# Side-chain substitutions in a minibinder against a toxin-antitoxin translational repressor

The target was the cytotoxic translational repressor of a toxin-antitoxin stability system from Pseudomonadota.

Target sequence: MTVVGAGGVTILTIKRTERFKKDYRKLKPDLQHKTDQKLTSLLQNPRPPGLVFEKLKGYTRPDIYTIHITGNYKVALLIDGTTAILRRVADHNEIDRAP

Starting minibinder: DEEEYSEVFVGANLTRSEALFKIIRQARRVIDNYEKNGNEIDEDSLDNLIFMIKMYRTIFYGQ

Structure prediction before any mutation:
Amino acid sequence: MTVVGAGGVTILTIKRTERFKKDYRKLKPDLQHKTDQKLTSLLQNPRPPGLVFEKLKGYTRPDIYTIHITGNYKVALLIDGTTAILRRVADHNEIDRAP
Amino acid sequence: DEEEYSEVFVGANLTRSEALFKIIRQARRVIDNYEKNGNEIDEDSLDNLIFMIKMYRTIFYGQ
């Protein structure tokens, strides 16, 4: 198990699941914009130091990671090689319950 | 189910020209799917194109 800081994983590609697309469309435009900005931060090398990119505890095979969009909203994702597969964008309680 | 997700962008080492090529390729995919599906837009393919354009604008133009 690895709790990896921003420098430990290189992301070259983003893929979105249908569930992520549905979640994203429900967000208000300001939150969509913030999500877009955070997603570009995920692609940076090195990543900005403010990007909170963490492994969600309690999940293995696959490991599930999160990034923070705001204090209340997160994206849940899988990592497959250098590909980030986006699963959800929702408030933190929903992500912690059903990422 | 195999289009549960779509490839969108290659990250930090992608030049602007490479990003534009991926966008153009995705636009071709939208056109191809439209023609294959009886002149009906594949909304998933179009949504991927839109997302790629948003990421492009954010990365290269700060938008």

All structures and binding outcomes described here were computed, and none was measured.

## Round 1: Glu4Arg

Glu4, in the binder's N-terminal loop, only grazed target Arg16, Thr17 and Glu18. Replacing it with arginine was predicted to be neutral, and the starting design remained the incumbent. Arg4 met the same residues just as lightly, which may explain why reversing the charge mattered little.

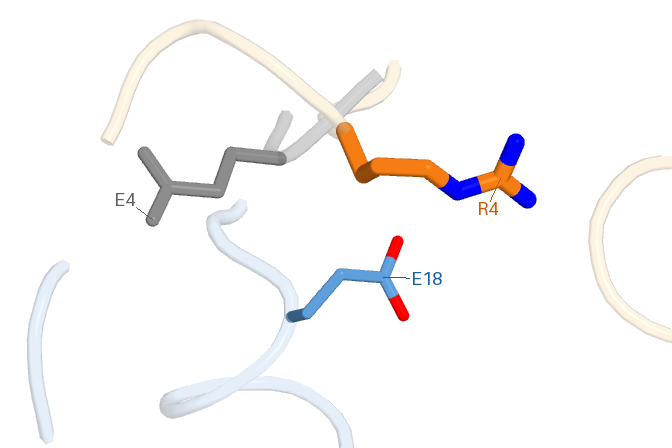
Glu4Arg beside target Glu18, with the old side chain in gray, the new one in orange and target residues in blue. Throughout, dashed lines are the polar contacts of just the one model drawn; the text goes by what most predictions agree on, which may be fewer bonds.

## Round 2: Glu4Ser

The same loosely engaged glutamate was changed to serine. The modelled interaction was essentially unchanged, and the substitution was dropped. Ser4 formed a backbone hydrogen bond with target Arg16 and both touched and hydrogen-bonded to Lys21, while binder Glu3 settled against target Thr17. These added contacts brought no evident advantage.

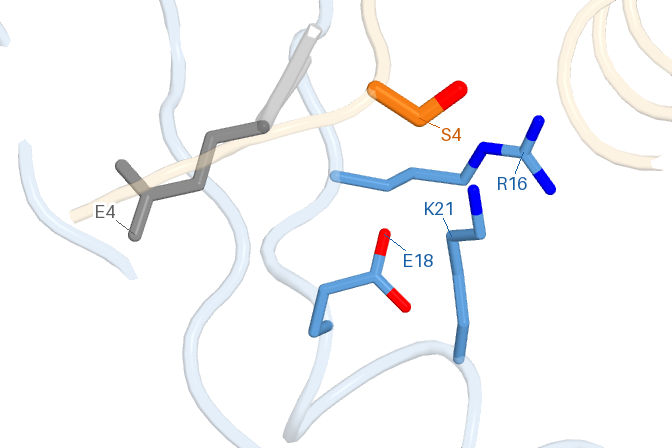
Glu4Ser with target Arg16, Glu18 and Lys21, the old binder superimposed on the new pose.

## Round 3: Thr58Ile

Thr58, on the binder's second helix, rested against target Gln37 and Thr40. With isoleucine there, the design came out ahead in the prediction and became the incumbent. Ile58 kept both contacts and also reached His33 and Asp36 on the same target helix. The larger, nonpolar side chain probably covered this helical face more fully.

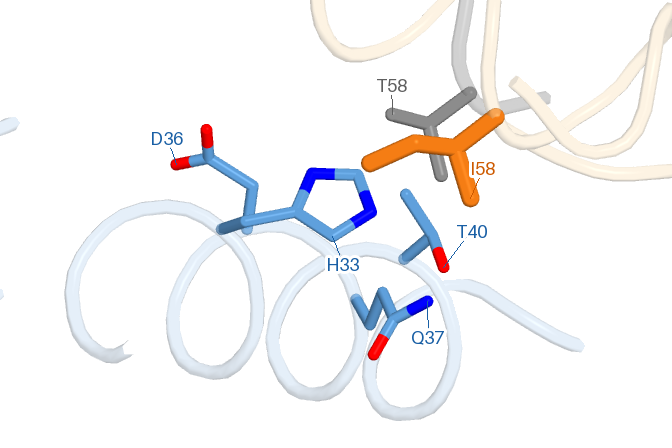
Thr58Ile with target His33, Asp36, Gln37 and Thr40.

## Round 4: Phe9Ile

Isoleucine replaced Phe9, a loop residue that only brushed target Leu12 and Leu43 in the incumbent. The two designs were about level in silico, so phenylalanine stayed. Ile9 had no consistent target contact, although binder Val10 now leaned on target Leu43, perhaps making up for the missing ring.

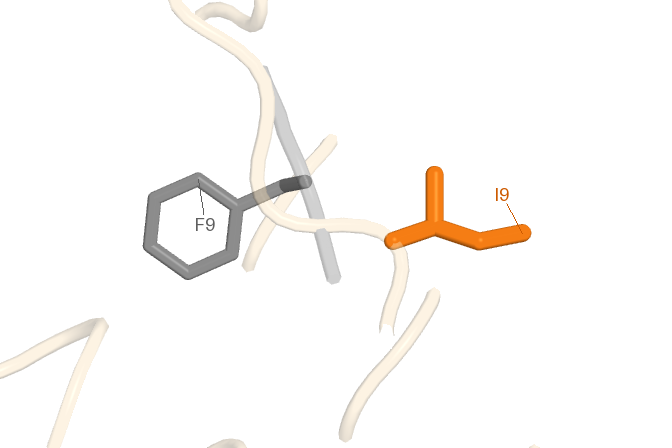
Phe9Ile, with no target residue near enough to be drawn.

## Round 5: Tyr5His

Loop residue Tyr5, which lay against target Lys15 and Thr17, became histidine. This was predicted to be neutral and was not kept. His5 only skimmed target Arg16, and binder Ile58 lost contact with target His33. The tyrosine's packing therefore appeared dispensable in this background.

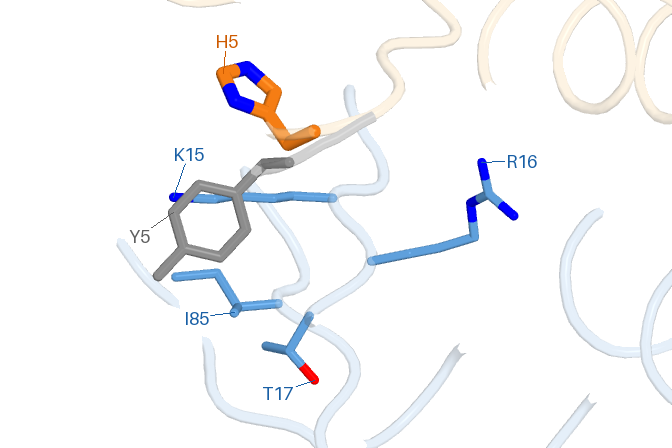
Tyr5His with target Lys15, Arg16, Thr17 and Ile85.

## Round 6: Glu4Arg and Val8Pro

Glu4Arg returned alongside Val8Pro. Both original loop residues made only glancing contacts, Glu4 with target Arg16, Thr17 and Glu18, and Val8 with Leu12 and Ile14. The modelled interaction got stronger, and both substitutions were carried forward.

Arg4 formed a backbone hydrogen bond with target Glu18, and Pro8 sat against Lys15. Binder Ser6 gained a hydrogen bond to the backbone of target Arg16, while binder Ala12 gained backbone pairing and packing with target Leu12. Proline restricts backbone rotation and may have aligned the loop with the target strand. Arg4 alone had been neutral earlier, but Pro8 was never tried alone, so the credit belonged to the pair.

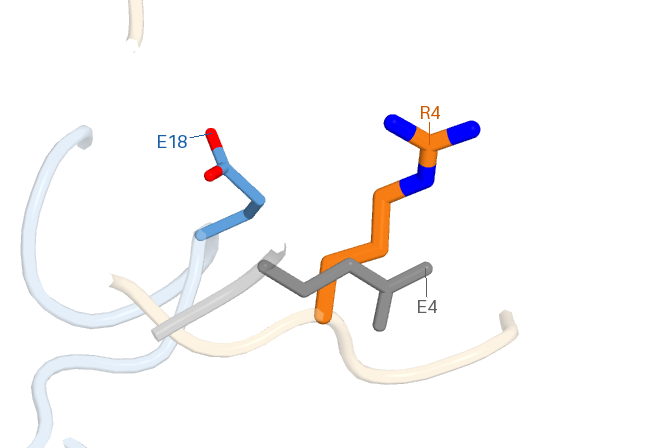
Glu4Arg with target Glu18.

## Round 7: Val10Ile and Asp47Tyr

Isoleucine replaced loop residue Val10, which lightly touched target Leu12 and Thr13. Tyrosine replaced Asp47, which formed salt bridges from the second helix to target Arg16 and Lys21. The result was a large predicted loss, and the incumbent stood.

The variant could not be placed reliably on the target, leaving its contacts unknown. Exchanging a carboxylate beside basic residues for a bulky neutral ring seemed a likelier cause than the conservative loop change, but the two were not separated.

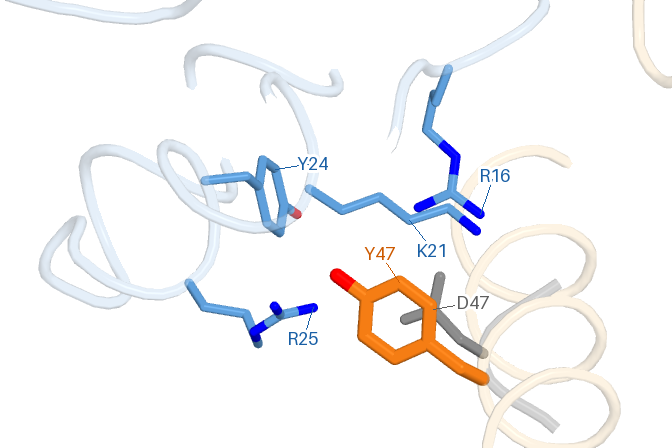
Asp47Tyr with target Arg16, Lys21, Tyr24 and Arg25, the variant superimposed on the earlier design's pose.

## Round 8: Gly11Asn and Gln63Phe

Gly11, whose backbone paired with that of target Leu12, became asparagine. The C-terminal Gln63, whose backbone hydrogen-bonded to target His33, became phenylalanine. The variant underperformed in silico and was set aside.

Asn11 made no lasting contact and Phe63 merely grazed His33, though binder Pro8 picked up target Thr13. Glycine may have allowed a backbone shape needed for pairing, but either lost hydrogen bond could have contributed.

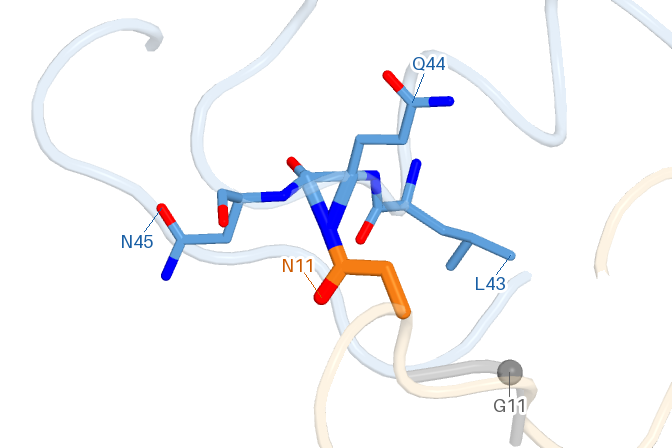
Gly11Asn with target Leu43, Gln44 and Asn45, the old binder superimposed on the new pose.

## Round 9: Glu2Asp

Glu2, near the binder's N-terminus and without a consistent target partner, was shortened to aspartate. The substitution was predicted to be beneficial and joined the incumbent. Asp2 had no regular partner either. Farther away, binder Phe9 gained packing with target Ile14, and binder Met55 with target Asp36, but the contacts did not explain how so small a change helped.

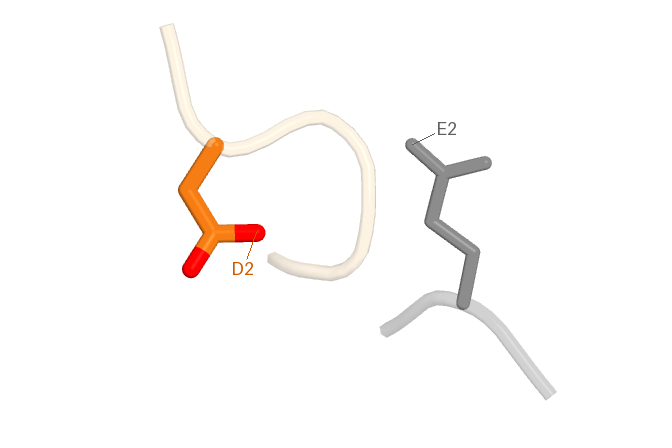
Glu2Asp, the old binder superimposed on the new pose, with no target residue near enough to be drawn.

## Round 10: Tyr5Leu, Phe9Ile, Gly11Leu and Asn48Tyr

These substitutions spanned the loop and second helix. Tyr5 had touched target Lys15, Thr17 and Ile85, and Phe9 had both packed and backbone-paired with Ile14. Gly11 had paired with Leu12, and Asn48 had hydrogen-bonded to Arg16. The combination came out behind in the prediction and was discarded.

Leu5 retained only Thr17, and Ile9 only its backbone bond, while Leu11 and Tyr48 lost their predecessors' hydrogen bonds. Binder Ala12 also lost its pairing with Leu12, and binder Phe51 and Met55 their packing with Ile14 and Asp36, respectively. Binder Asp2 gained backbone bonds with target Glu18 and Arg19, apparently too little to offset this broad loosening. No single substitution could be blamed.

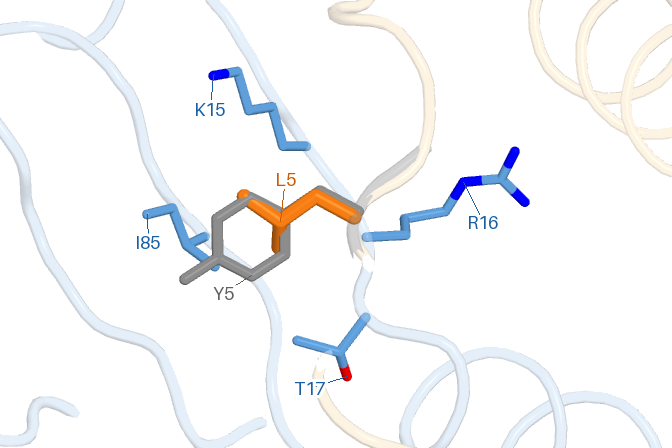
Tyr5Leu with target Lys15, Arg16, Thr17 and Ile85.

## Round 11: Tyr5Glu, Phe9Ile, Asp44Ser and Ile59Arg

Tyr5 and Phe9, lying along the target strand as before, were changed together with two second-helix residues. Asp44 sat near the like-charged target Glu18, and Ile59 rested on Thr40. The modelled interaction got much weaker, leaving the incumbent in place.

Ser44 hydrogen-bonded to target Lys21, but Glu5, Ile9 and Arg59 held no persistent contacts. Binder Ser6 and Ala12 lost their hydrogen bonds to the target backbone. Putting charges at two packing positions plausibly contributed, since charged groups are costly to remove from water.

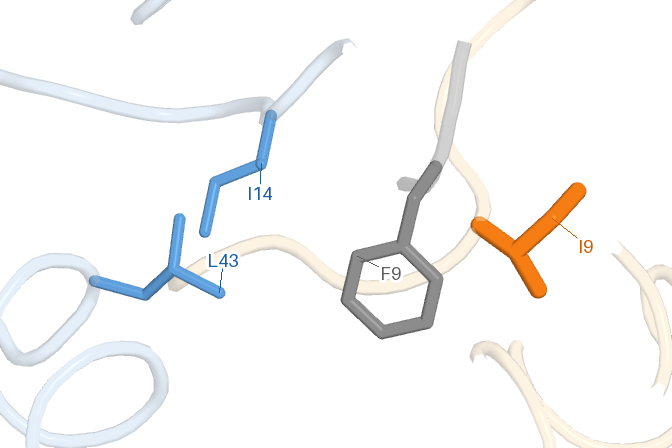
Phe9Ile with target Ile14 and Leu43.

## Round 12: Asp44Ser

Asp44Ser was next made alone, removing the negative charge near target Glu18. It was predicted to be deleterious, so aspartate stayed. Ser44 scarcely reached target Lys21. Binder Tyr5 lost target Thr17 and Ile85, and binder Ser6 lost its backbone pairing with Arg16. Despite the apparent repulsion, Asp44 may have helped position the binder near the target's basic residues.

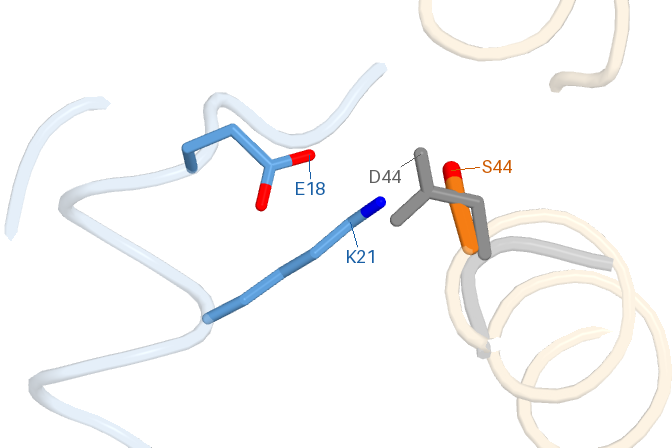
Asp44Ser with target Glu18 and Lys21.

## Round 13: Ala12Gly

Glycine replaced loop residue Ala12, which met target Leu12 through both packing and a backbone hydrogen bond. A predicted loss followed, and alanine was retained. Gly12 kept the bond but not the packing. Binder Phe9 shifted from target Ile14 to Leu43, while binder Val10 and Met55 lost Thr13 and Asp36, respectively. The methyl group probably supplied both a small hydrophobic contact and some restraint on the loop.

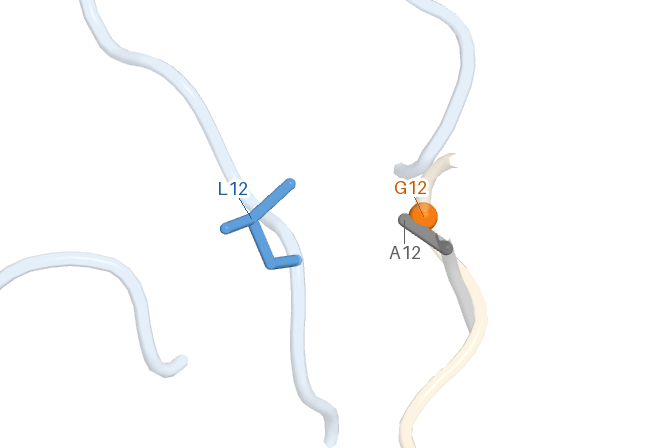
Ala12Gly with target Leu12.

## Round 14: Tyr5Ile, Val10Glu, Leu20Phe and Ile59Met

Before these substitutions, Tyr5 contacted target Lys15, Thr17 and Ile85, Val10 contacted Thr13, and Ile59 contacted Thr40. Leu20, in the binder's first helix, had no regular target partner. The variant outperformed the incumbent in silico and replaced it.

Ile5 kept Lys15 and Ile85, and Met59 kept Thr40. Glu10 only brushed Leu12 and Thr13, and Phe20 stayed out of the interface. Binder Asp2 gained backbone bonds with target Glu18 and Arg19 and packing against Arg19. Those contacts had also appeared in round 10, so they may have helped only with the rest of the interface intact. Individual contributions remained unresolved.

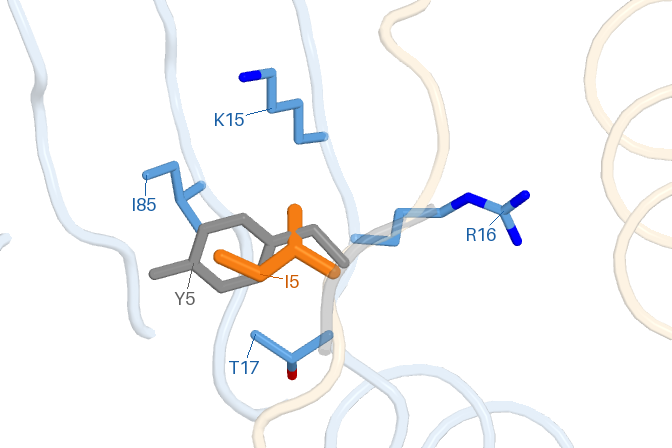
Tyr5Ile with target Lys15, Arg16, Thr17 and Ile85.

## Round 15: Phe51Lys and Gln63Tyr

Lysine replaced Phe51, which extended from the second helix onto target Ile14, Arg16 and Leu39. Tyrosine replaced Gln63, whose backbone bonded to target His33. This design fell far behind in the prediction and was dropped.

No dependable bound arrangement emerged. Lysine would have put a positive charge against hydrophobic residues and an arginine, making it the likelier cause, although Gln63Tyr could not be excluded.

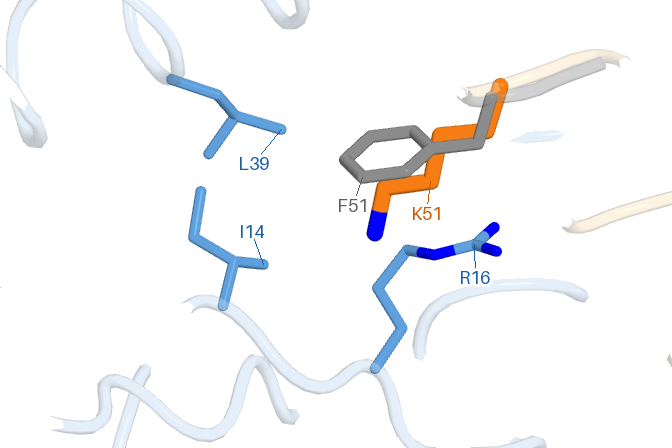
Phe51Lys with target Ile14, Arg16 and Leu39, the variant superimposed on the earlier design's pose.

## Round 16: Asp2Lys and Glu10Arg

Two acidic loop residues became basic. Asp2 had backbone bonds with target Glu18 and Arg19, packing with Arg19 and a salt bridge to Lys22, whereas Glu10 only skirted Leu12 and Thr13. The modelled interaction weakened, and the incumbent was kept.

Lys2 lost those contacts, and Arg10 remained peripheral. Binder Glu3 took up hydrogen bonds to the Glu18 and Arg19 backbone, but binder Ile5 lost target Ile85. Repulsion of Lys2 by Arg19 and Lys22 was a plausible cause, though it was not isolated.

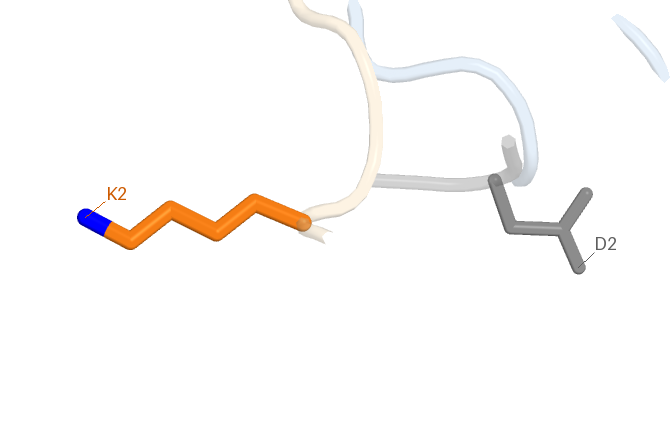
Asp2Lys, the old binder superimposed on the new pose, with no target residue near enough to be drawn.

## Glu2Asp, Glu4Arg, Tyr5Ile, Val8Pro, Val10Glu, Leu20Phe, Thr58Ile and Ile59Met together

The best design was the round 14 variant, which also carried the substitutions from rounds 3, 6 and 9. It far outperformed the starting design in silico, and its interface was confidently predicted.

Final sequence: DDERISEPFEGANLTRSEAFFKIIRQARRVIDNYEKNGNEIDEDSLDNLIFMIKMYRIMFYGQ

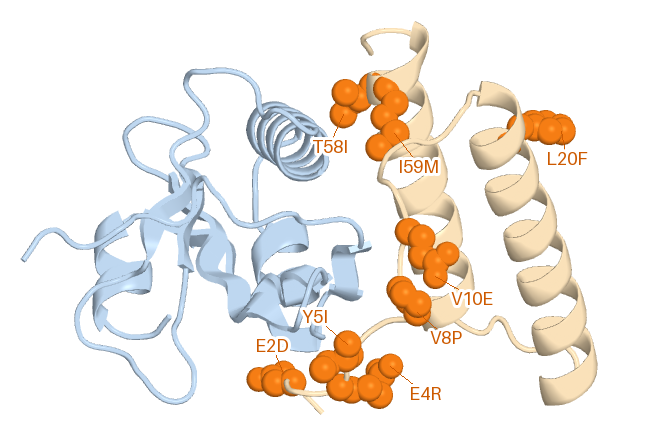
The whole final complex, with the target in pale blue, the binder in pale orange and side chains that differ from the start as orange spheres.

The predictions favored an extended binder loop that paired backbone to backbone with the target: Asp2 and Arg4 around target Glu18 and Arg19, Ser6 with Arg16, Phe9 with Ile14, and Gly11 and Ala12 with Leu12. They preferred aspartate to glutamate at position 2 and alanine to glycine at 12, and they favored Pro8 together with Arg4. Positions 4, 5 and 9 tolerated some variation.

On the binder's second helix, the favored design placed aromatic Phe51 over target Ile14, Arg16 and Leu39, acidic Asp47 against Arg16 and Lys21, and polar Asn48 beside Arg16. Nonpolar Met55, Ile58 and Met59 covered the target helix around Thr40, with Ile58 supported by a single substitution.

The predictions argued directly against Ala12Gly and against Asp44Ser, however unfavorable that aspartate looked. With evidence only from combined substitutions, they also discouraged replacing Gly11 or Asp47, putting lysine at position 2, and introducing charge at packing positions 5, 51 and 59.